Substitutions in a nanobody designed against a Paenibacillus GIY-YIG domain-containing protein

The target was a GIY-YIG domain-containing protein from Paenibacillus.

Target sequence: MADWSRVLPFTPESAELIPEEIGIFVFLTKQLDNRMYKVIYVEQTTNLRARYLDYVNGEEPYLLEHAINYRYVVEPKQEARDAEEKLVLTEGSPTLNLIKNGALSIN

Starting nanobody, numbered sequentially rather than by an antibody scheme: QVQLQESGGGLVQAGGSLRLSCAVSGITFDIGSMYWYRQAPGKQRELVAIITRRGTAYYADSAKGRFTISRDNTKNTVYLQMDNLKPEDTAVYYCNAVIDLVRYWGQGTQVTVSS

The predicted pose of the binder on its target:
């Protein structure tokens, strides 16, 4: 099953911790009062580190305004990535994914 | 030190067009996303448009169909083409650039649209 990283801060310095591998990102709010995190975005990418650099430079502008933390997993098998992404989409209903799918409007 | 300079504002009749520019200087590395905001007297500053480094554009509802954001990465400059201007577009327009999560603001350029 997926071997997710621990929760990491969304900072430019975090890029050094991220491998140049195929995988999945999950973006999160700050820790809530119940010690949980709200999932706001999930995305597969062919290069985790290169895509992270896009995020810190605003390629997904919603993340600049709302993301505080993130997790990633290295997963080279497409079927495993698709299954994990589907699980996150189903259980988390991440806001940015809903906006991109046309179910919500970006403000 | 990073500096943003807007230009191209002015007085124009309703239905007219203006092109705003914002040049970024004082850097030795690539700029991330660039933004246009505007602020009318007595109102809060509002987002108008965003363009990412890779060229993806986002627009506020008030700008869709009339305004076009673009950028020239060789000049570190962002543009806002404003067509079919209306009196309610009267505002000070500000550009903003993101570099490694840090936002840098310009001082603004006045756009005034007369009826």
């Amino acid at each position: 099953m997926a071997d997710w990283s621990r929760v990491l801060p969304f900072t430019p310095e975090s890029a050094e911790l991220i491998p140049e591998e195929i995988g999945i990102f999950v973006f999160l709010t700050k820790q809530l009062d119940n010690r949980m995190y709200k999932v706001i975005y999930v995305e597969q990418t062919t290069n985790l580190r290169a895509r992270y650099l896009d995020y810190v430079n605003g390629e997904e502008p919603y993340l600049l305004e709302h993301a505080i933390n993130y997790r990633y997993v290295v997963e080279p098998k497409q079927e495993a990535r698709d299954a994990e992404e589907k699980l996150v989409l189903t259980e988390g209903s991440p806001t940015l994914n809903l906006i991109k799918n046309g179910a919500l409007s970006i403000n | 030190q990073v500096q943003l300079q807007e230009s191209g504002g002015g007085l124009v009749q309703a239905g007219g067009s203006l092109r705003l520019s914002c040049a970024v200087s004082g850097i030795t590395f690539d700029i991330g996303s660039m933004y246009w905001y505007r602020q009318a007297p007595g109102k809060q500053r509002e987002l108008v448009a965003i363009i990412t480094r890779r060229g993806t554009a986002y627009y506020a509802d008030s700008a869709k169909g009339r305004f076009t954001i673009s950028r020239d990465n060789t000049k570190n400059t962002v543009y806002l083409q404003m067509d079919n201007l209306k009196p309610e577009d009267t505002a000070v327009y500000y550009c903003n650039a993101v570099i490694d999560l840090v936002r840098y603001w310009g001082q603004g350029t006045q756009v005034t649209v007369s009826s």

All structures and binding effects described here were inferred by computation, not observed in experiments.

1. The binding prediction for asparagine in place of Asp100 and isoleucine in place of Leu101, both in binder CDR3, was a gain. Asn100 shed a negative charge but kept the packing against target Pro12 and the backbone hydrogen bond to target Asn57. Ile101, like leucine, lay against target Thr11, Pro12 and Val56 and paired with the Val56 backbone, although it did not reach Phe10. These contacts did not explain the gain, and neither substitution could be credited alone. This mutant became the current lead.

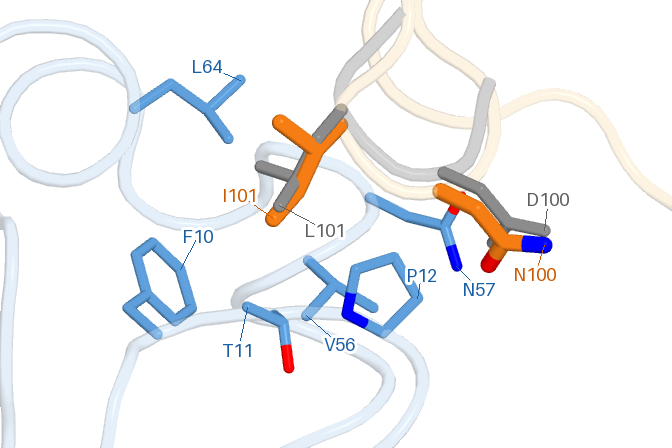
Isoleucine in place of Leu101 and asparagine in place of Asp100, with old side chains gray, new ones orange and target residues, including Phe10, Pro12, Val56 and Asn57, blue. In every panel, a dashed line is a polar contact in that particular model; the text follows the consensus of the predictions, so the two can differ.

2. With tyrosine in place of Arg54 and serine in place of Thr56, both in CDR2, the binder's predicted hold on the target was much weaker than the current lead's. Arg54, although near the like-charged target Arg51, had formed a salt bridge with target Asp54 and rested against Glu59. Binder Thr56 had made no consistent contact. The mutant could not be placed reliably, but removal of a positive charge from this acidic patch was the likelier cause.

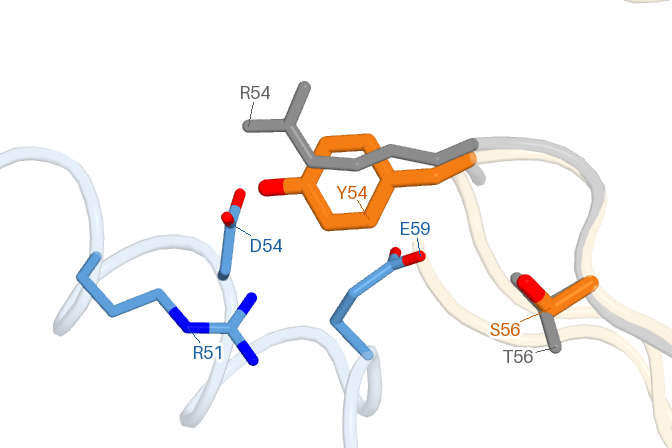
Tyrosine in place of Arg54 and serine in place of Thr56, overlaid on the current lead's pose near target Arg51, Asp54 and Glu59.

3. Asparagine in place of Ser33 and aspartate in place of Asn100 yielded a much looser predicted binder, with no dependable bound structure. In CDR1, Ser33 had lain against target Gly58 while its backbone paired with that of Asn57. So close an approach may have left little room for asparagine. Aspartate at binder position 100 had been compatible with the starting interface, although its return could have contributed.

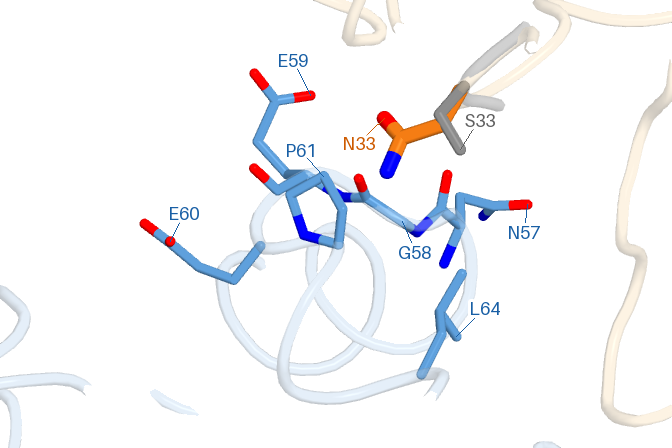
Asparagine in place of Ser33, overlaid on the current lead's pose near target Asn57, Gly58 and Glu59.

4. The mutant with serine in place of Arg54 and glutamate in place of Asn100 was predicted to bind far less tightly than the current lead. Its position on the target was uncertain. Serine could not reproduce the salt bridge to target Asp54, and glutamate put a longer, charged side chain where asparagine had met target Pro12. Both made the binder more negative opposite an acidic surface, and either could have been responsible.

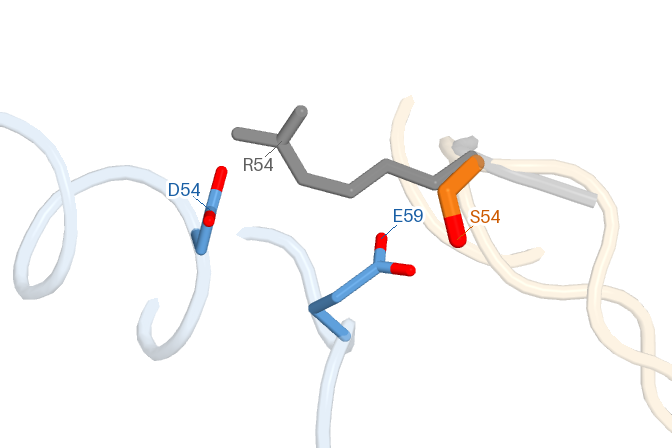
Serine in place of Arg54, superimposed on the current lead's pose beside target Asp54 and Glu59.

5. The mutant carrying aspartate in place of Tyr35 in CDR1 and histidine in place of Thr52 in CDR2 lost much of its predicted affinity. Thr52 had hydrogen-bonded to target Glu59 and packed against Glu59 and Pro61, whereas binder Tyr35 had only grazed target Pro61 and Leu64. No reliable complex emerged. Histidine may have been too bulky for the threonine site, and aspartate may have been poorly suited to nonpolar neighbors.

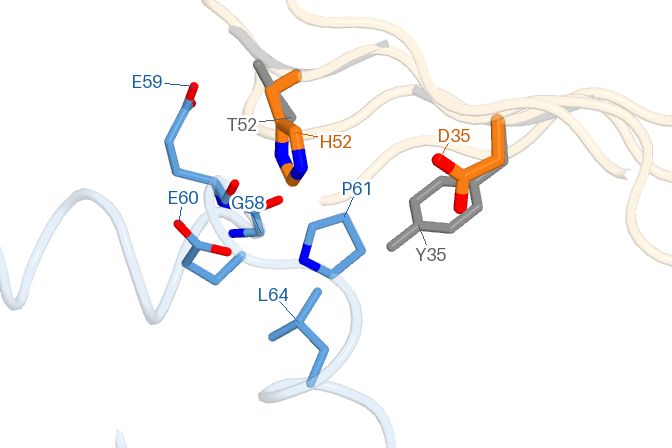
Histidine in place of Thr52 and aspartate in place of Tyr35, overlaid on the current lead's pose near target Glu59, Pro61 and Leu64.

6. Once threonine was introduced in place of Ala57 and tyrosine in place of Ile101, the modelled interaction weakened. Binder position 57, in CDR2, made no stable contact with either side chain. Tyr101 touched target Pro12, Val56 and Asn57 but lost the Thr11 contact and the backbone pairing with Val56. Binder Val98 also parted from target Leu64, and binder Asn100 from target Pro12 and Asn57, suggesting that the large ring had displaced CDR3.

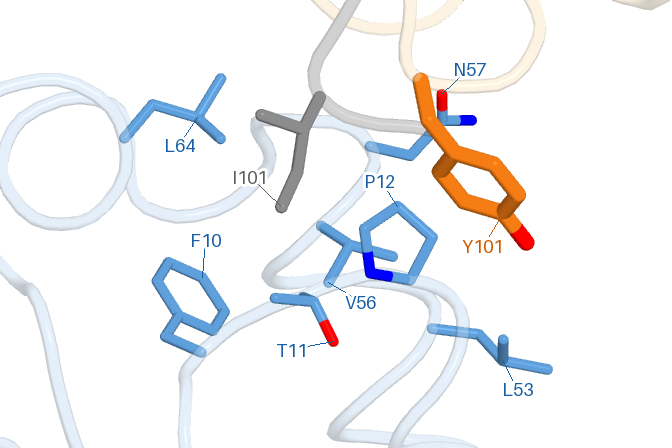
Tyrosine in place of Ile101, with target Thr11, Pro12, Val56, Asn57 and Leu64.

7. For histidine in place of Gly32, the binding prediction was a large loss. This CDR1 glycine had only brushed target Asn57, yet the mutant had no well-defined binding mode. So slight a contact did not explain the effect. Histidine may have crowded the target or disfavored a backbone conformation needed to position the adjacent binder Ser33.

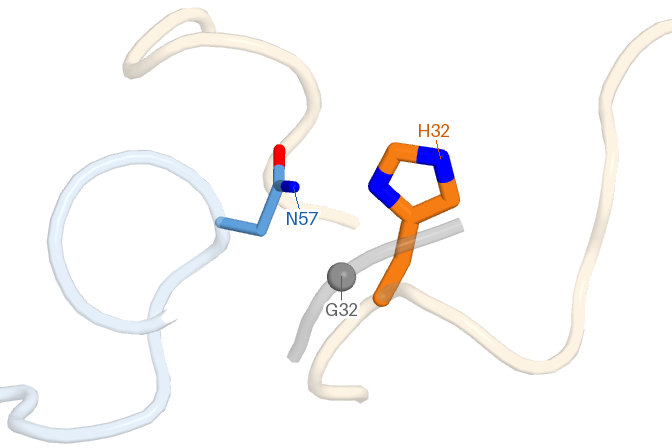
Histidine in place of Gly32, beside target Asn57.

8. With valine in place of Ile101, the binder's computed hold on the target was much weaker, and the bound arrangement became uncertain. Isoleucine had covered target Thr11, Pro12 and Val56. Valine has the same branching but one carbon fewer, so it may have been too short to fill this largely nonpolar patch while maintaining the backbone pairing with Val56.

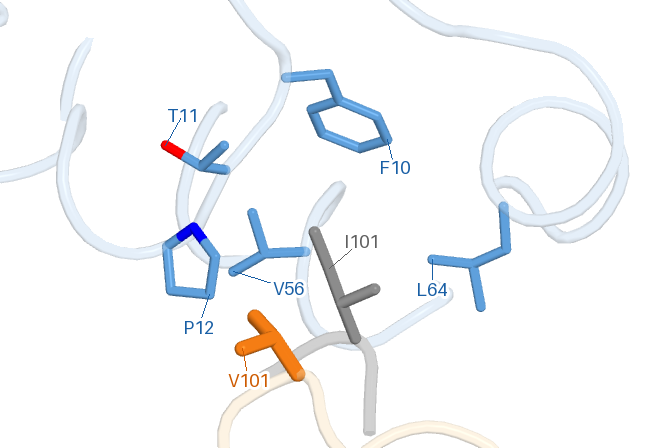
Valine in place of Ile101, overlaid on the current lead's pose near target Phe10, Thr11, Pro12 and Val56.

9. Leucine in place of Ile99 yielded a tighter predicted binder. Both side chains at this CDR3 position made only glancing contact with target Asn57, so direct contact did not account for the improvement. Moving the branch point away from the backbone may have helped the loop adopt its bound shape. Leu99 joined Asn100 and Ile101 in the current lead.

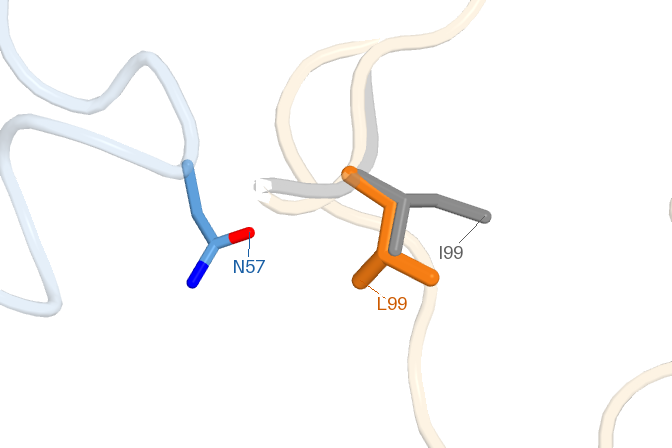
Leucine in place of Ile99, beside target Asn57.

10. The mutant with tyrosine in place of Arg54 and isoleucine in place of Leu99 was predicted to bind far less tightly than the current lead, and it could not be positioned with confidence. It reversed the preceding substitution and removed the charge that had paired with target Asp54. The similar result for mutant 2 pointed to Tyr54, although neither mutant isolated it.

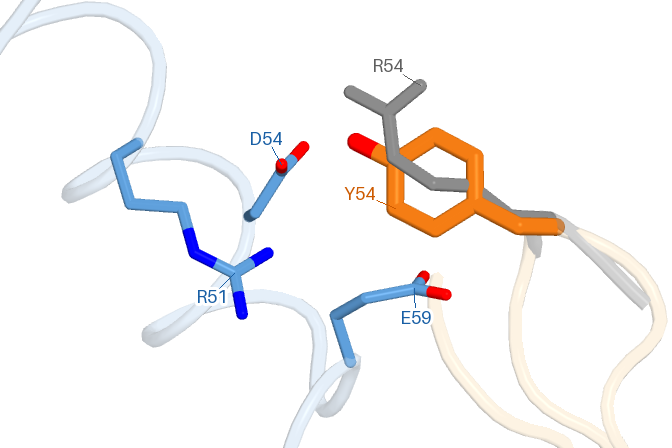
Tyrosine in place of Arg54, superimposed on the current lead's pose near target Arg51, Asp54 and Glu59.

11. The mutant carrying aspartate in place of Ser33 and tyrosine in place of Arg54 lost a great deal of predicted affinity. In the current lead, Ser33 had added a hydrogen bond to the target Gly58 backbone to its earlier contacts. Aspartate would have brought a negative charge toward target Glu59 and Glu60 just as the arginine's positive charge was removed. Repulsion was plausible, but no trustworthy structure was available to support it.

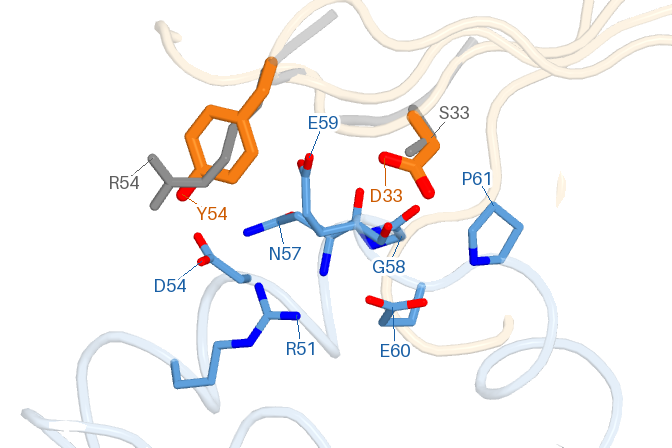
Aspartate in place of Ser33 and tyrosine in place of Arg54, overlaid on the current lead's pose near target Asp54, Gly58, Glu59 and Glu60.

12. Once leucine was introduced in place of Ser33 and isoleucine in place of Thr52, the predicted interaction weakened sharply, leaving no clear binding mode. The two binder hydroxyls had hydrogen-bonded to the target Gly58 backbone and to Glu59, respectively. The larger, nonpolar replacements could form neither bond and may also have crowded this target loop.

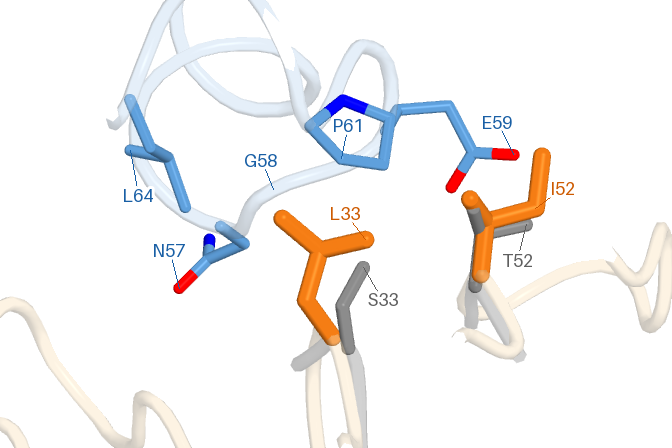
Leucine in place of Ser33 and isoleucine in place of Thr52, overlaid on the current lead's pose near target Gly58, Glu59 and Pro61.

13. The binding prediction for leucine in place of Tyr58 and arginine in place of Ile101 was a large loss. Tyr58, in CDR2, had rested on target Pro61, and Ile101 in the current lead had contacted target Phe10, Thr11, Pro12 and Val56. The mutant's placement was unresolved. A long, charged side chain probably suited the nonpolar patch poorly, and losing the aromatic ring against the proline may have added to the cost.

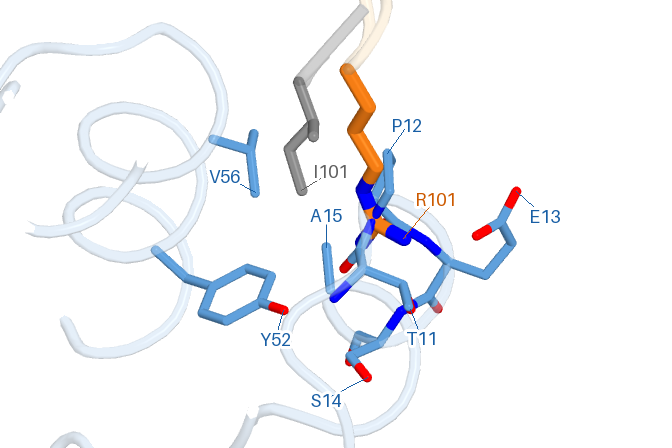
Arginine in place of Ile101, superimposed on the current lead's pose near target Thr11, Pro12, Glu13 and Val56.

14. With histidine in place of Gly32 and leucine in place of Ile101, the binder's modelled hold was much weaker, and no reliable complex was obtained. Leucine had occupied the patch around target Pro12 and Val56 in the starting design, whereas histidine next to target Asn57 had been enough for a large predicted loss in mutant 7. His32 was therefore the more probable cause.

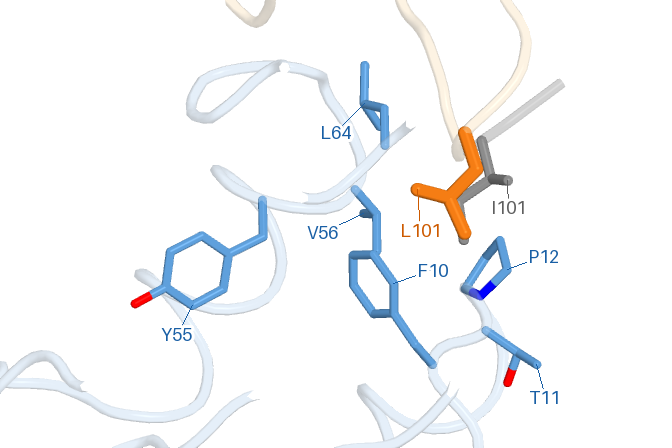
Leucine in place of Ile101, with target Phe10, Thr11, Pro12 and Val56.

15. Threonine in place of Ser33 and asparagine in place of Tyr58 yielded a far looser predicted binder of uncertain orientation. Threonine retained a hydroxyl but added a methyl group where the binder had closely approached target Asn57 and Gly58. Asparagine lacked the broad ring that had covered target Pro61. Crowding at the first site and lost packing at the second were both possible explanations.

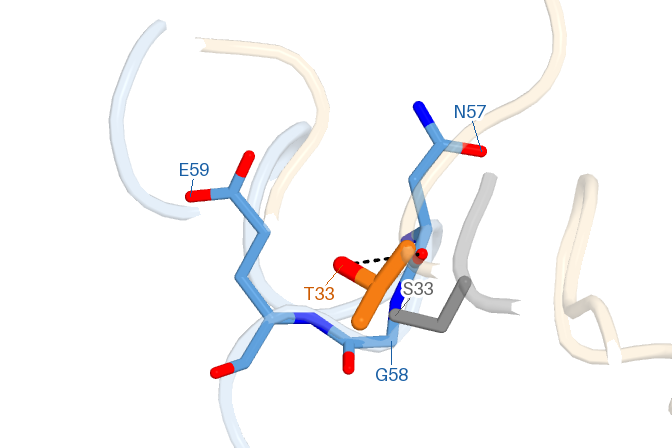
Threonine in place of Ser33, with target Asn57, Gly58 and Glu59.

16. The mutant with asparagine in place of Gly32 and leucine in place of Arg54 was predicted to bind much less tightly than the current lead. Its contacts could not be assigned with confidence. Asparagine, like histidine before it, may have disturbed CDR1 beside target Asn57. Leucine could offer packing surface to target Glu59, but no charge to pair with Asp54.

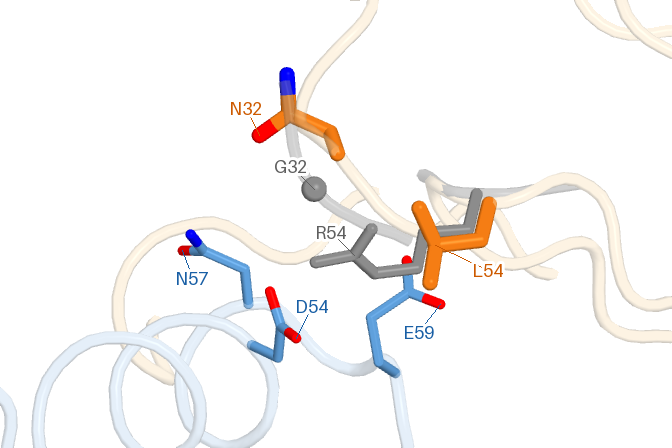
Leucine in place of Arg54 and asparagine in place of Gly32, with target Asp54, Asn57 and Glu59.

17. The mutant carrying serine in place of Phe29 and alanine in place of Ser33, both in CDR1, gained predicted affinity. Ala33 kept the backbone pairing with target Asn57 and the packing against Gly58, while giving up serine's hydrogen bond to the Gly58 backbone. Small size thus appeared to matter more than the hydroxyl, consistent with the losses in mutants bearing asparagine, aspartate, leucine or threonine there. Binder position 29 had no persistent target contact before or after, but an indirect contribution could not be excluded. Both substitutions entered the current lead.

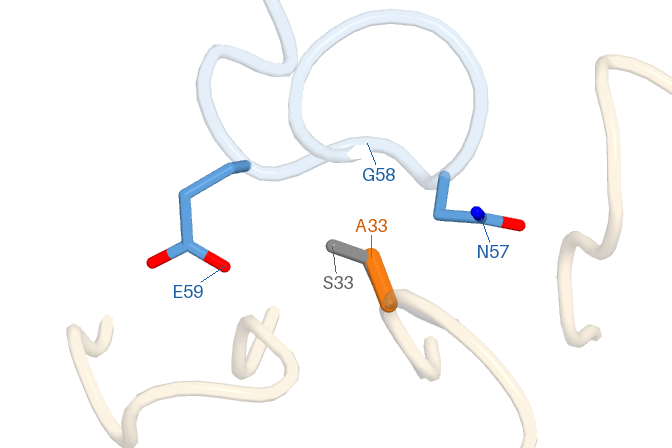
Alanine in place of Ser33, with target Asn57, Gly58 and Glu59.

18. Once leucine was introduced in place of Ile50 and alanine in place of Asn100, the computed interaction weakened. Leu50, in CDR2, still met target Pro61, and Ala100 preserved both the packing against target Pro12 and the backbone hydrogen bond to Asn57. The contacts therefore did not explain the loss, which may have reflected a poorer fit at either site. Neither substitution was retained.

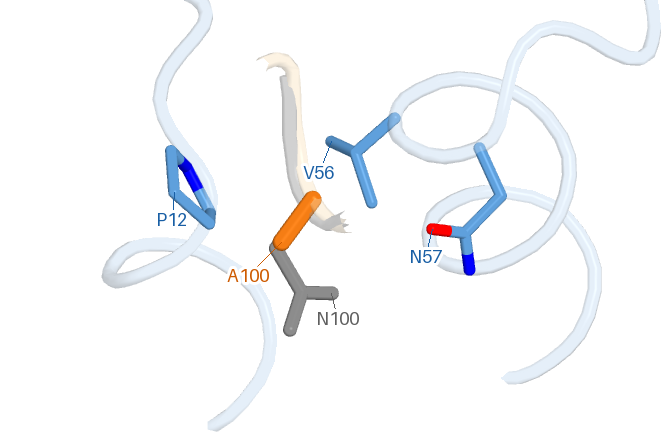
Alanine in place of Asn100, with target Pro12, Val56 and Asn57.

Mutant 17 was the best design overall, with a confidently modelled interface and far better predicted binding than the starting nanobody. It carried serine in place of Phe29, alanine in place of Ser33, leucine in place of Ile99, asparagine in place of Asp100 and isoleucine in place of Leu101.

Final sequence: QVQLQESGGGLVQAGGSLRLSCAVSGITSDIGAMYWYRQAPGKQRELVAIITRRGTAYYADSAKGRFTISRDNTKNTVYLQMDNLKPEDTAVYYCNAVLNIVRYWGQGTQVTVSS

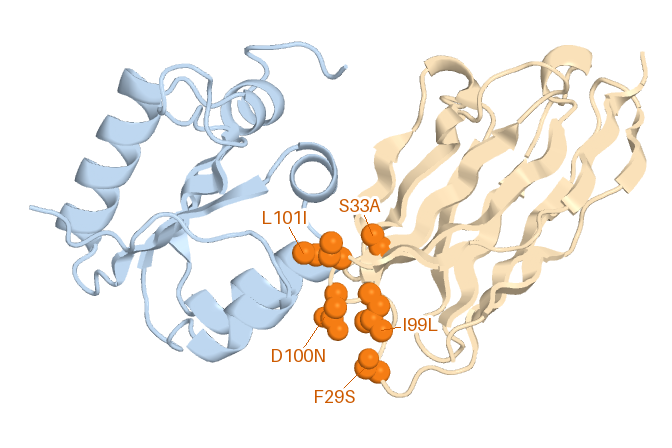
The whole final complex, with the target pale blue, the binder pale orange and side chains that differ from the starting design shown as orange spheres.

Taken together, the predictions favored a binder that closely followed the target from Val56 to Pro61, with backbone hydrogen bonds from binder positions 33, 53, 54, 100 and 101. In CDR1, they favored glycine at 32 and a small residue at 33, with alanine in the best design. In CDR2, they favored keeping Thr52 as a compact hydrogen-bond partner for target Glu59, Arg54 as a positive partner for target Asp54, and Ile50 and Tyr58 as packing surfaces for target Pro61, although all four were varied only in double mutants. In CDR3, they favored leucine at 99, neutral asparagine at 100 and a medium-sized aliphatic residue at 101, preferably isoleucine, against target Pro12 and Val56. Binder Arg53 and Val98 also lay against target Asn57, Val98 met target Leu64, and binder Arg103 formed a salt bridge with target Glu65, but these three positions were never varied.

The predictions most directly disfavored histidine at binder position 32 and the shorter valine at 101. On the less direct evidence of paired substitutions, they also disfavored side chains larger than serine at 33, bulky residues at 52, removal of the positive charge at 54, loss of the aromatic rings at 35 and 58, acidic residues at 100, and tyrosine or arginine at 101.